# Side chain by side chain: a minibinder for a RidA protein

Our target is a RidA family protein from Actinomycetota, possibly just one domain of it. The site is a β-strand near the start of the chain, along with the loop leading into it and a neighboring patch of helix.

Here is the target: MTGTSQQDRERRESSPPAPPVLTITSSDIERLNPGGLPPVAGYCQVTVARGTRTVHVSGQVGIDADGELAGPDHRSQIEQAIRNLQLALAGGGASIEQVVKSTFYVVDYSPEVMGSLAEASTAVFGTQPPVFAVTLVGVATLADPRFKVEIEATAVLP

And here is the starting minibinder, 63 residues long: MSRRTHYDVKIEYNKDGPNWKDDGRELLAMAQVKIEAFEASGNLDAARAVREAYDELLAEVNR

Co-folded model of the target and the binder:
Amino acid sequence: MTGTSQQDRERRESSPPAPPVLTITSSDIERLNPGGLPPVAGYCQVTVARGTRTVHVSGQVGIDADGELAGPDHRSQIEQAIRNLQLALAGGGASIEQVVKSTFYVVDYSPEVMGSLAEASTAVFGTQPPVFAVTLVGVATLADPRFKVEIEATAVLP
Amino acid sequence: MSRRTHYDVKIEYNKDGPNWKDDGRELLAMAQVKIEAFEASGNLDAARAVREAYDELLAEVNR
């Protein structure tokens, strides 16, 4: 009747190894969380960039190249907007690793939206999403009432 | 003078684990996807940085 130590041994011995990780960051961008500010996860408080060009991307929404809405929900629209952001950055000669600041505009914000954002980011970037300065705000509506999210960004190039 | 890339690339995996070569091959596949994406977007500095890490990892996996 004393199986408790066996379960403890199995729990300790069965801890999973860390998954393999590939991380790519721009060497020209400092990513800072200055002391005295609240702790954050998934973004940083400050970016400081050295470069000769800036790339500004208009807000991207959850519409694909055919003009079709990716879906009615935040999760589908966030993923499409992130993919559109990557395309727009590439058109300016930039990649997501060079982004210094992004702003997310969200219609019908609720705490569940943060889960949708994390899932969409993982689907696009894998297990190590890029980290940059972020503002996220709730808004009453966007240019089309069907849009749930709009994402703009600025990148800095060497 | 060697040309510096503007990117830092870090590879982490359990090199002492029983499946380390499988983990290494997974990382090689991830790196190849990134190289192709960076080349397609014209970000040749990033592609070069990832390719250097790819070559080092490939040498370790084939050891």
């Amino acid at each position: 009747m004393t199986g408790t130590s066996q379960q403890d041994r199995e729990r300790r011995e069965s801890s999973p190894p860390a998954p393999p990780v590939l991380t790519i960051t721009s060497s020209d961008i400092e990513r800072l969380n200055p002391g005295g500010l609240p702790p954050v996860a998934g973004y940083c408080q400050v970016t400081v960039a050295r470069g000769t060009r800036t790339v500004h991307v208009s807000g991207q929404v959850g519409i694909d190249a055919d003009g079709e809405l990716a879906g009615p929900d935040h999760r589908s629209q966030i993923e499409q907007a992130i993919r559109n952001l990557q395309l727009a950055l590439a058109g300016g000669g930039a990649s997501i690793e060079q982004v210094v600041k992004s702003t997310f505009y969200v219609v019908d914000y609720s705490p569940e939206v943060m889960g949708s954002l994390a899932e969409a980011s993982t689907a696009v970037f894998g297990t190590q999403p890029p980290v940059f300065a972020v503002t996220l705000v709730g808004v009453a509506t966007l240019a089309d009432p069907r849009f749930k999210v709009e994402i703009e960004a600025t990148a800095v190039l060497p | 003078m060697s040309r510096r890339t503007h990117y830092d690339v870090k590879i982490e995996y359990n090199k002492d684990g029983p499946n380390w070569k499988d983990d290494g091959r997974e990382l090689l596949a991830m790196a190849q996807v990134k190289i192709e994406a960076f080349e397609a977007s014209g970000n040749l500095d990033a592609a070069r940085a990832v390719r250097e890490a790819y070559d080092e990892l490939l040498a370790e996996v084939n050891r």

Every structure and outcome we discuss is computed, so a verdict describes a predicted interface that no experiment has checked.

At the outset, the binder's first strand pairs with the target's strand through backbone hydrogen bonds, while its first helix covers target P20, L22 and I24. Each mutant is built on, and compared with, the best design so far, which we call the parent sequence.

## 1. D8E

We begin with D8E, which is disfavored by the calculation. Binder D8 pairs its backbone with target T25. Glutamate keeps the charge and adds just one methylene, yet the mutant cannot be placed reliably.

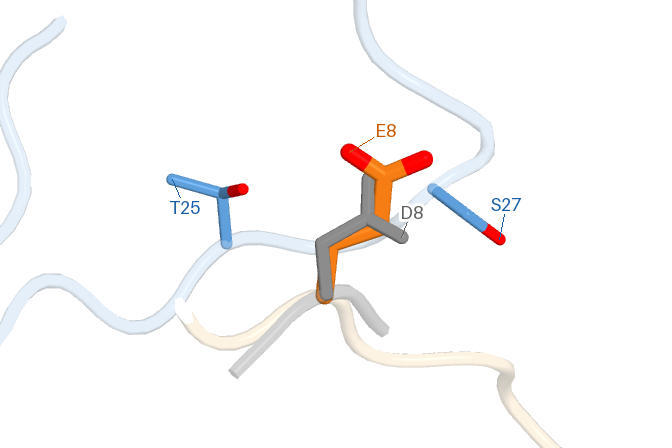
D8E beside target T25 and S27, with the old side chain gray, the new one orange and target residues blue. Each close-up shows one of several predicted models, with close polar atoms joined by dashes; some don't hold up in repeat predictions, and the text doesn't count them.

## 2. E12V+E26Q

E12V+E26Q is far inferior by the score. In the parent sequence, strand residue E12 pairs with target V21, and helix residue E26 rests against target P20. Two negative charges disappear together and no dependable complex emerges, so we cannot divide the blame.

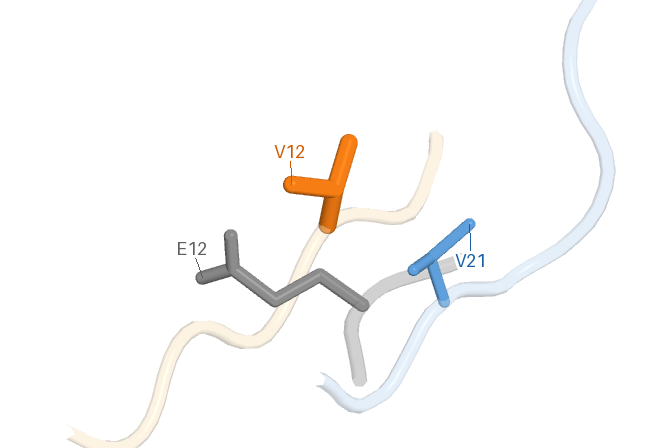
E12V next to target V21.

## 3. D23E

D23E is computed to be strongly unfavorable. Binder D23, in the first helix, lies against target P20. A longer acid may fit poorly there, but the mutant's placement is too uncertain to tell.

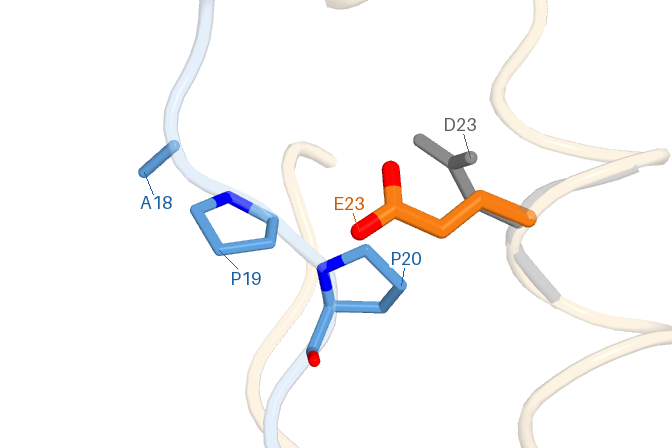
D23E overlaid on the earlier pose, with target A18, P19 and P20.

## 4. H6Y

The calculation strongly disfavors H6Y. Binder H6 pairs with target S27, hydrogen-bonds to D28 and touches P158. Tyrosine brings a larger, hydroxyl-tipped ring, and we get no trustworthy arrangement to show what goes amiss.

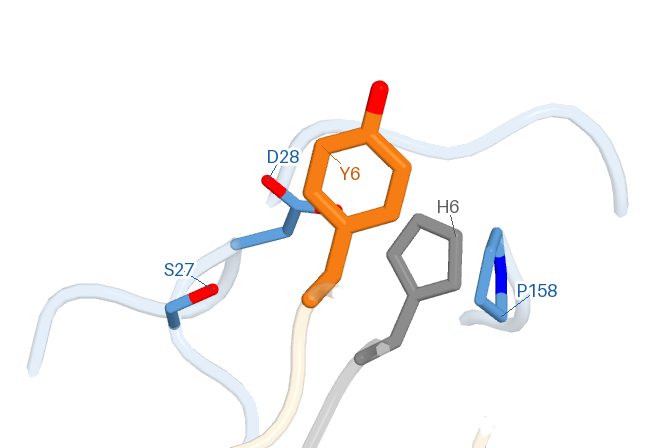
H6Y among target S27, D28 and P158.

## 5. A31L

By the score, A31L is greatly inferior. This alanine in the binder's first helix only grazes target L22. The mutant has no reliable placement, perhaps because leucine crowds a space suited to a methyl group.

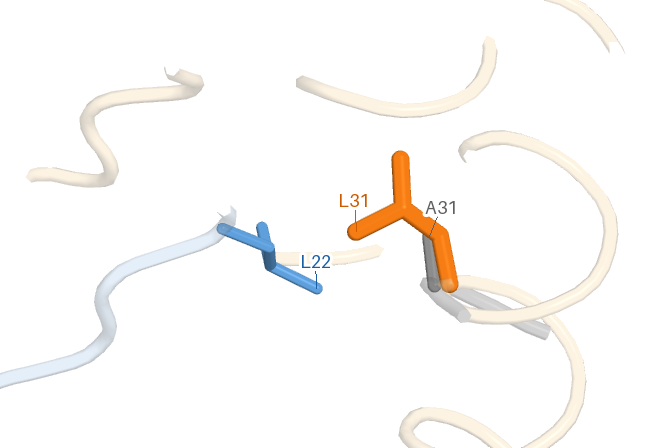
A31L superimposed on the earlier pose, near target L22.

## 6. I11F

I11F is favored by the calculation. Both side chains lie against target L22 from the binder's strand, and the broader ring may cover that leucine better.

Much also changes elsewhere. Binder M1 now meets target L32, S2 pairs with target R31, and R3 leans on target E30. Meanwhile, binder Y7 loses its hydrogen bond to target Q98, K34 its salt bridge to E97, and F38 its contact with S95. The longer strand pairing plausibly outweighs these losses. We carry I11F forward.

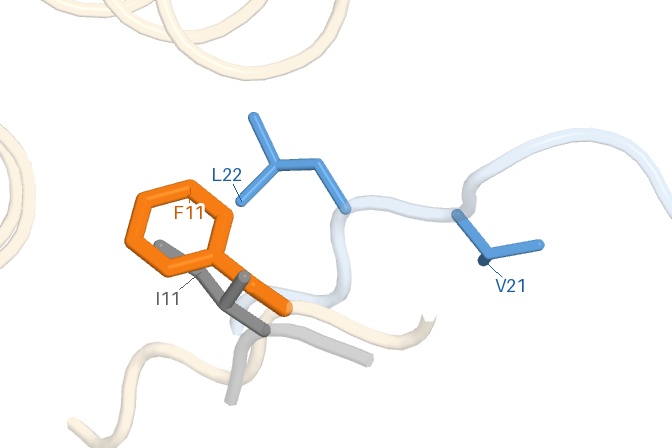
I11F with target V21 and L22, the old binder overlaid on the new pose.

## 7. H6R

H6R is computed to be highly unfavorable. In the current parent sequence, H6 pairs with target S27 and nestles against Q98 and P158. Arginine merely skims the target's strand, and the binder shifts. The earlier bonds to target Q98 and E97 return, but the new contacts of binder M1, S2 and R3 vanish.

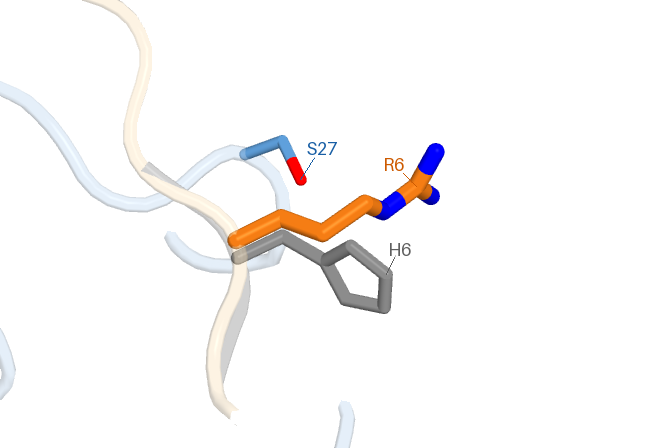
H6R near target S27, the old binder overlaid on the new pose.

## 8. D8E

D8E, now alongside F11, is inferior by the score. Glutamate preserves the backbone bond to target T25 and the contact with P158, and adds a salt bridge to target R53. These contacts don't explain the decline; an extra salt bridge is no guarantee of progress.

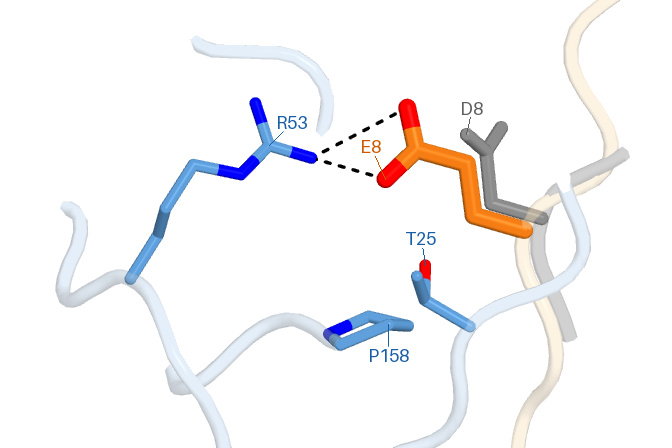
D8E with target T25, R53 and P158.

## 9. E12T

E12T is heavily disfavored by the calculation. Binder E12 pairs with target V21, whereas the mutant cannot be positioned with confidence. Threonine, like the valine tried earlier, is uncharged and β-branched, and either property might be the trouble.

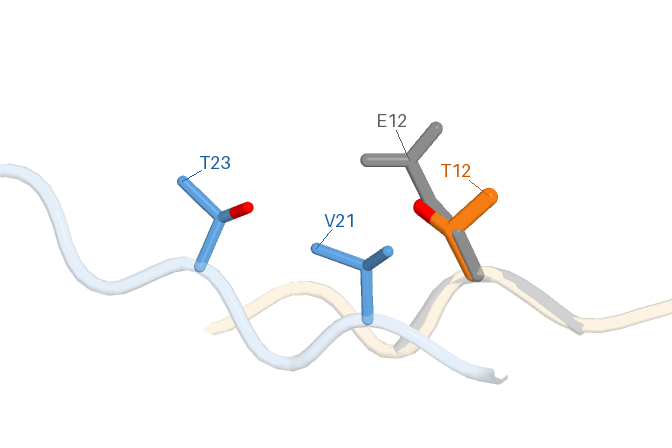
E12T laid over the earlier pose, beside target V21 and T23.

## 10. K10R

K10R is about level by the score. Either positive residue maintains the backbone bond to target T23, and the parent sequence keeps its lysine.

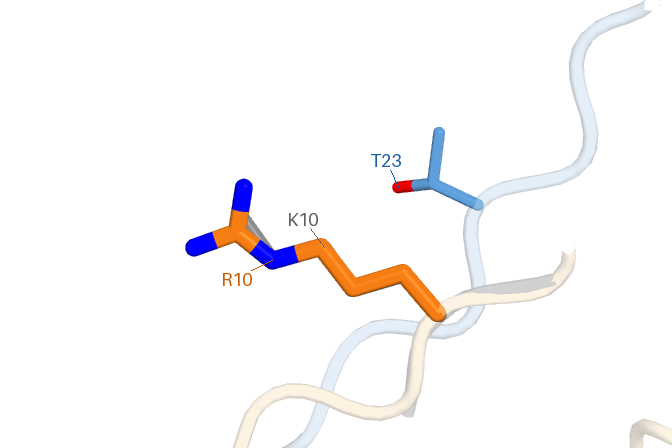
K10R opposite target T23.

## 11. K34M

K34M is computed to be very unfavorable. Binder K34 reaches from the first helix to target I24. Methionine might seem a natural partner for isoleucine, yet no convincing complex results. The parent sequence already lacks the salt bridge to target E97, so losing that bond cannot be the explanation.

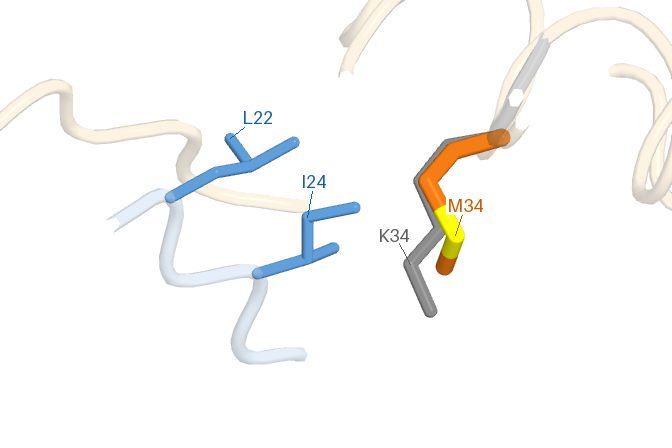
K34M overlaid on the earlier pose, with target L22 and I24.

## 12. R3E+Y7F

The calculation disfavors R3E+Y7F. Binder R3 forms salt bridges with target D28 and E30, while glutamate finds no lasting partner. Nearby, binder M1 loses its contact, and S2 and T5 lose hydrogen bonds. At binder position 7, either ring touches target S26. Charge repulsion is a reasonable suspect, though neither substitution is tested alone.

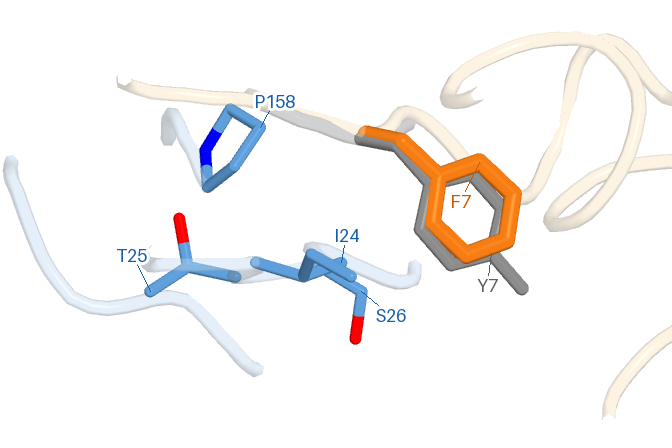
Y7F with target I24, T25, S26 and P158.

## 13. S2E

S2E is computed to be roughly neutral. Serine and glutamate both pair with target R31 through the backbone, which may explain the tolerance. We stay with serine.

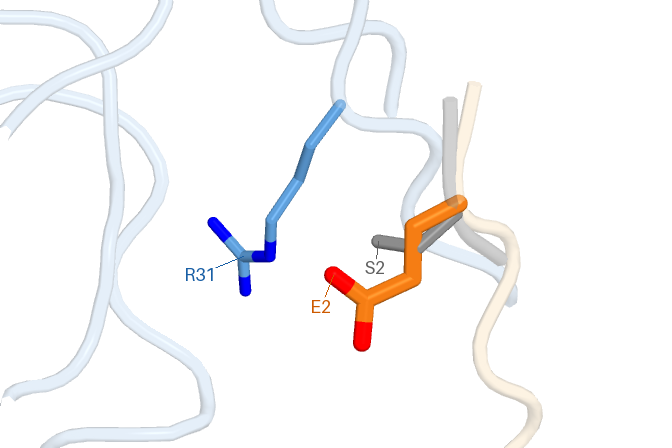
S2E beside target R31.

## 14. R4S

R4S is superior by the score. This binder strand position keeps its backbone bond to target I29 and trades a salt bridge with E97 for a hydrogen bond to R31. Binder T5 also stops resting against target D28. A small polar residue may be a better neighbor for target R31 than another positive charge. R4S joins the parent sequence.

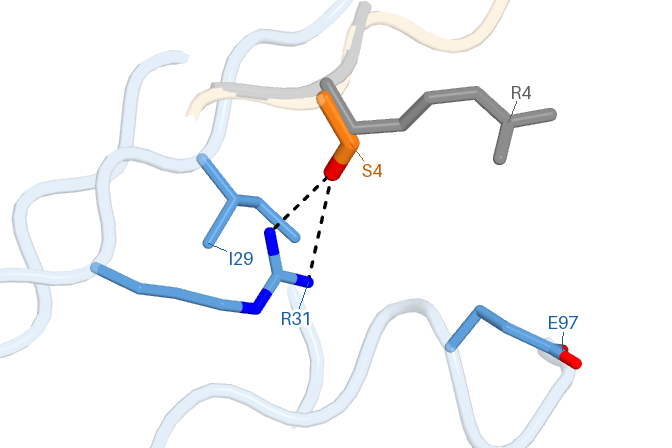
R4S among target I29, R31 and E97.

## 15. D8S+K10R

The calculation is essentially indifferent to D8S+K10R. The backbone bonds to target T25 and T23 persist, and serine touches target P158 as aspartate does. Neither substitution is kept.

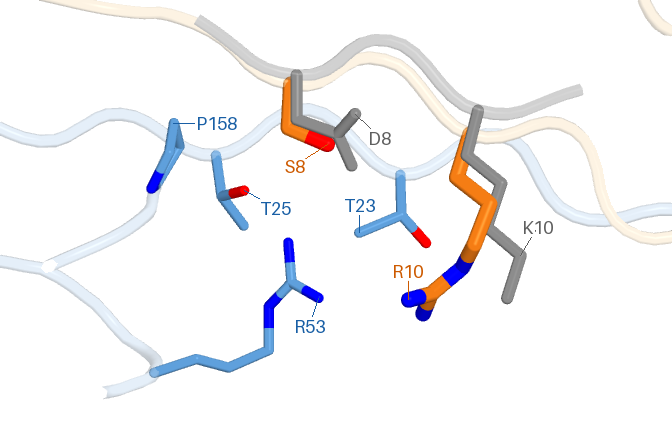
D8S+K10R with target T23, T25, R53 and P158.

## 16. H6G

H6G is far inferior by the score. Glycine retains the backbone bond to target S27 but has no side chain to set against Q98 and P158. The binder shifts, gaining hydrogen bonds through Y7 and D8 while shedding contacts at its first three residues. As with H6R, this suggests that the ring helps hold the strand in position.

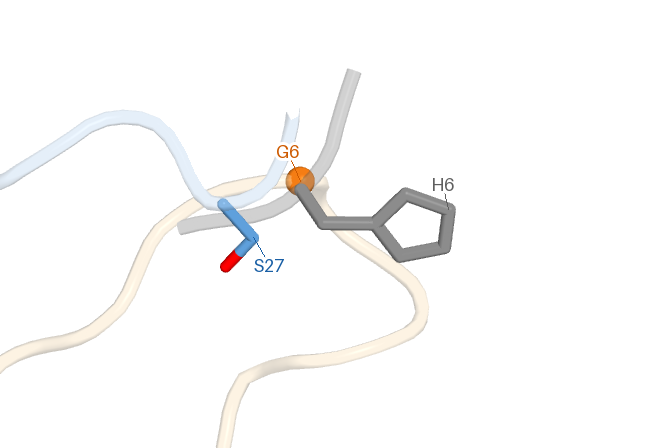
H6G near target S27, the old binder overlaid on the new pose.

## 17. S4R+T5R

S4R+T5R is strongly disfavored by the calculation. Binder position 4 swaps its hydrogen bond to target R31 for the old salt bridge to E97. Position 5 replaces a hydrogen bond to target D28 with a salt bridge and touches S26, and binder R3 also bridges to D28. Three consecutive arginines may crowd or repel one another, but T5R's own share is unknown.

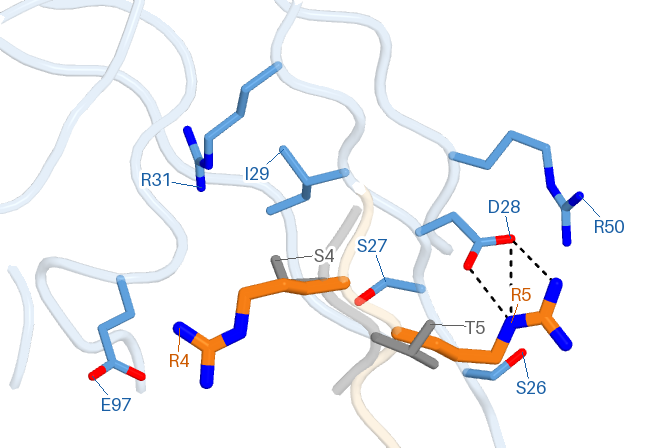
S4R+T5R with target S26, D28, I29, R31 and E97.

## 18. R3K

R3K makes little difference to the score. Lysine gives up arginine's salt bridge to target E30 but lies against both D28 and E30, keeping a positive charge near these acids. The parent sequence retains arginine.

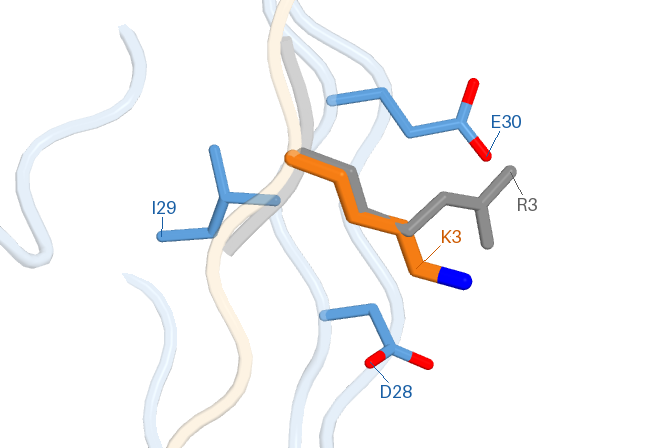
R3K alongside target D28, I29 and E30.

## 19. H6F+F38L

H6F+F38L is computed to be favorable. Binder F6 keeps histidine's backbone bond to target S27 and its contacts with Q98 and P158, and also reaches E97. In the first helix, L38 has no consistent partner, whereas F38 touches target I24.

It is tempting to credit the new ring, but neither substitution is isolated. Recall, too, that the similar tyrosine fares badly in the starting design; its hydroxyl or the different surrounding sequence could be responsible. We keep both substitutions.

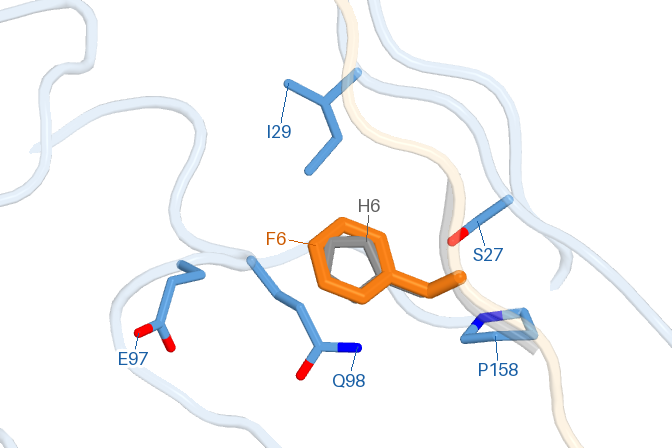
H6F among target S27, I29, E97, Q98 and P158.

## What this target wants

Our best design carries R4S+H6F+I11F+F38L. It is far superior to the start by the score, and its interface is predicted with confidence.

Here is its sequence: MSRSTFYDVKFEYNKDGPNWKDDGRELLAMAQVKIEALEASGNLDAARAVREAYDELLAEVNR

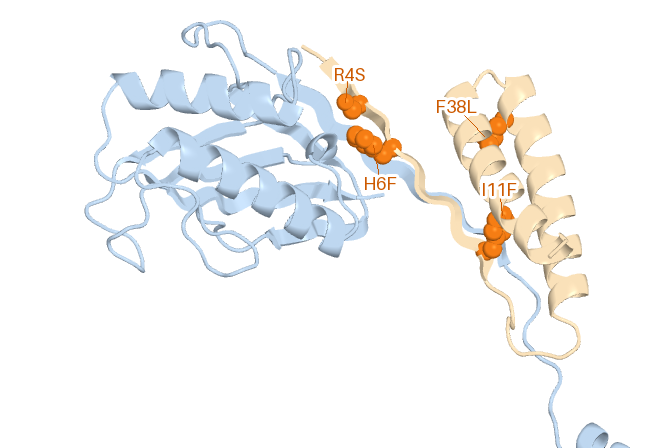
The whole final complex, with the target pale blue, the binder pale orange and side chains that differ from the start as orange spheres.

The predictions favor a long paired strand, with binder positions 2, 4, 6, 8, 10 and 12 bonding to the backbone of target R31, I29, S27, T25, T23 and V21. Beside it, binder Y13, D23, E26, L27, M30, K34 and V50 cover the nonpolar run of target P20, L22 and I24.

Along the binder's strand, they favor phenylalanine at 11 against target L22, a small polar serine at 4 near target R31, and probably a positive residue at 3 facing target D28 and E30. Position 6 appears to need a ring against target Q98 and P158: histidine, or phenylalanine as tested with F38L. There is some latitude for glutamate at 2, arginine at 10 and, in its company, serine at 8.

The predictions argue against arginine or glycine at binder position 6, and against tyrosine there in the starting design. They also discourage lengthening D8 or D23, enlarging A31 to leucine, replacing K34 with methionine, putting an uncharged β-branched residue at 12, and filling positions 3 to 5 with arginines. Across these mutants, extended strand pairing and well-fitted side chains look like better guides to predicted binding than added salt bridges.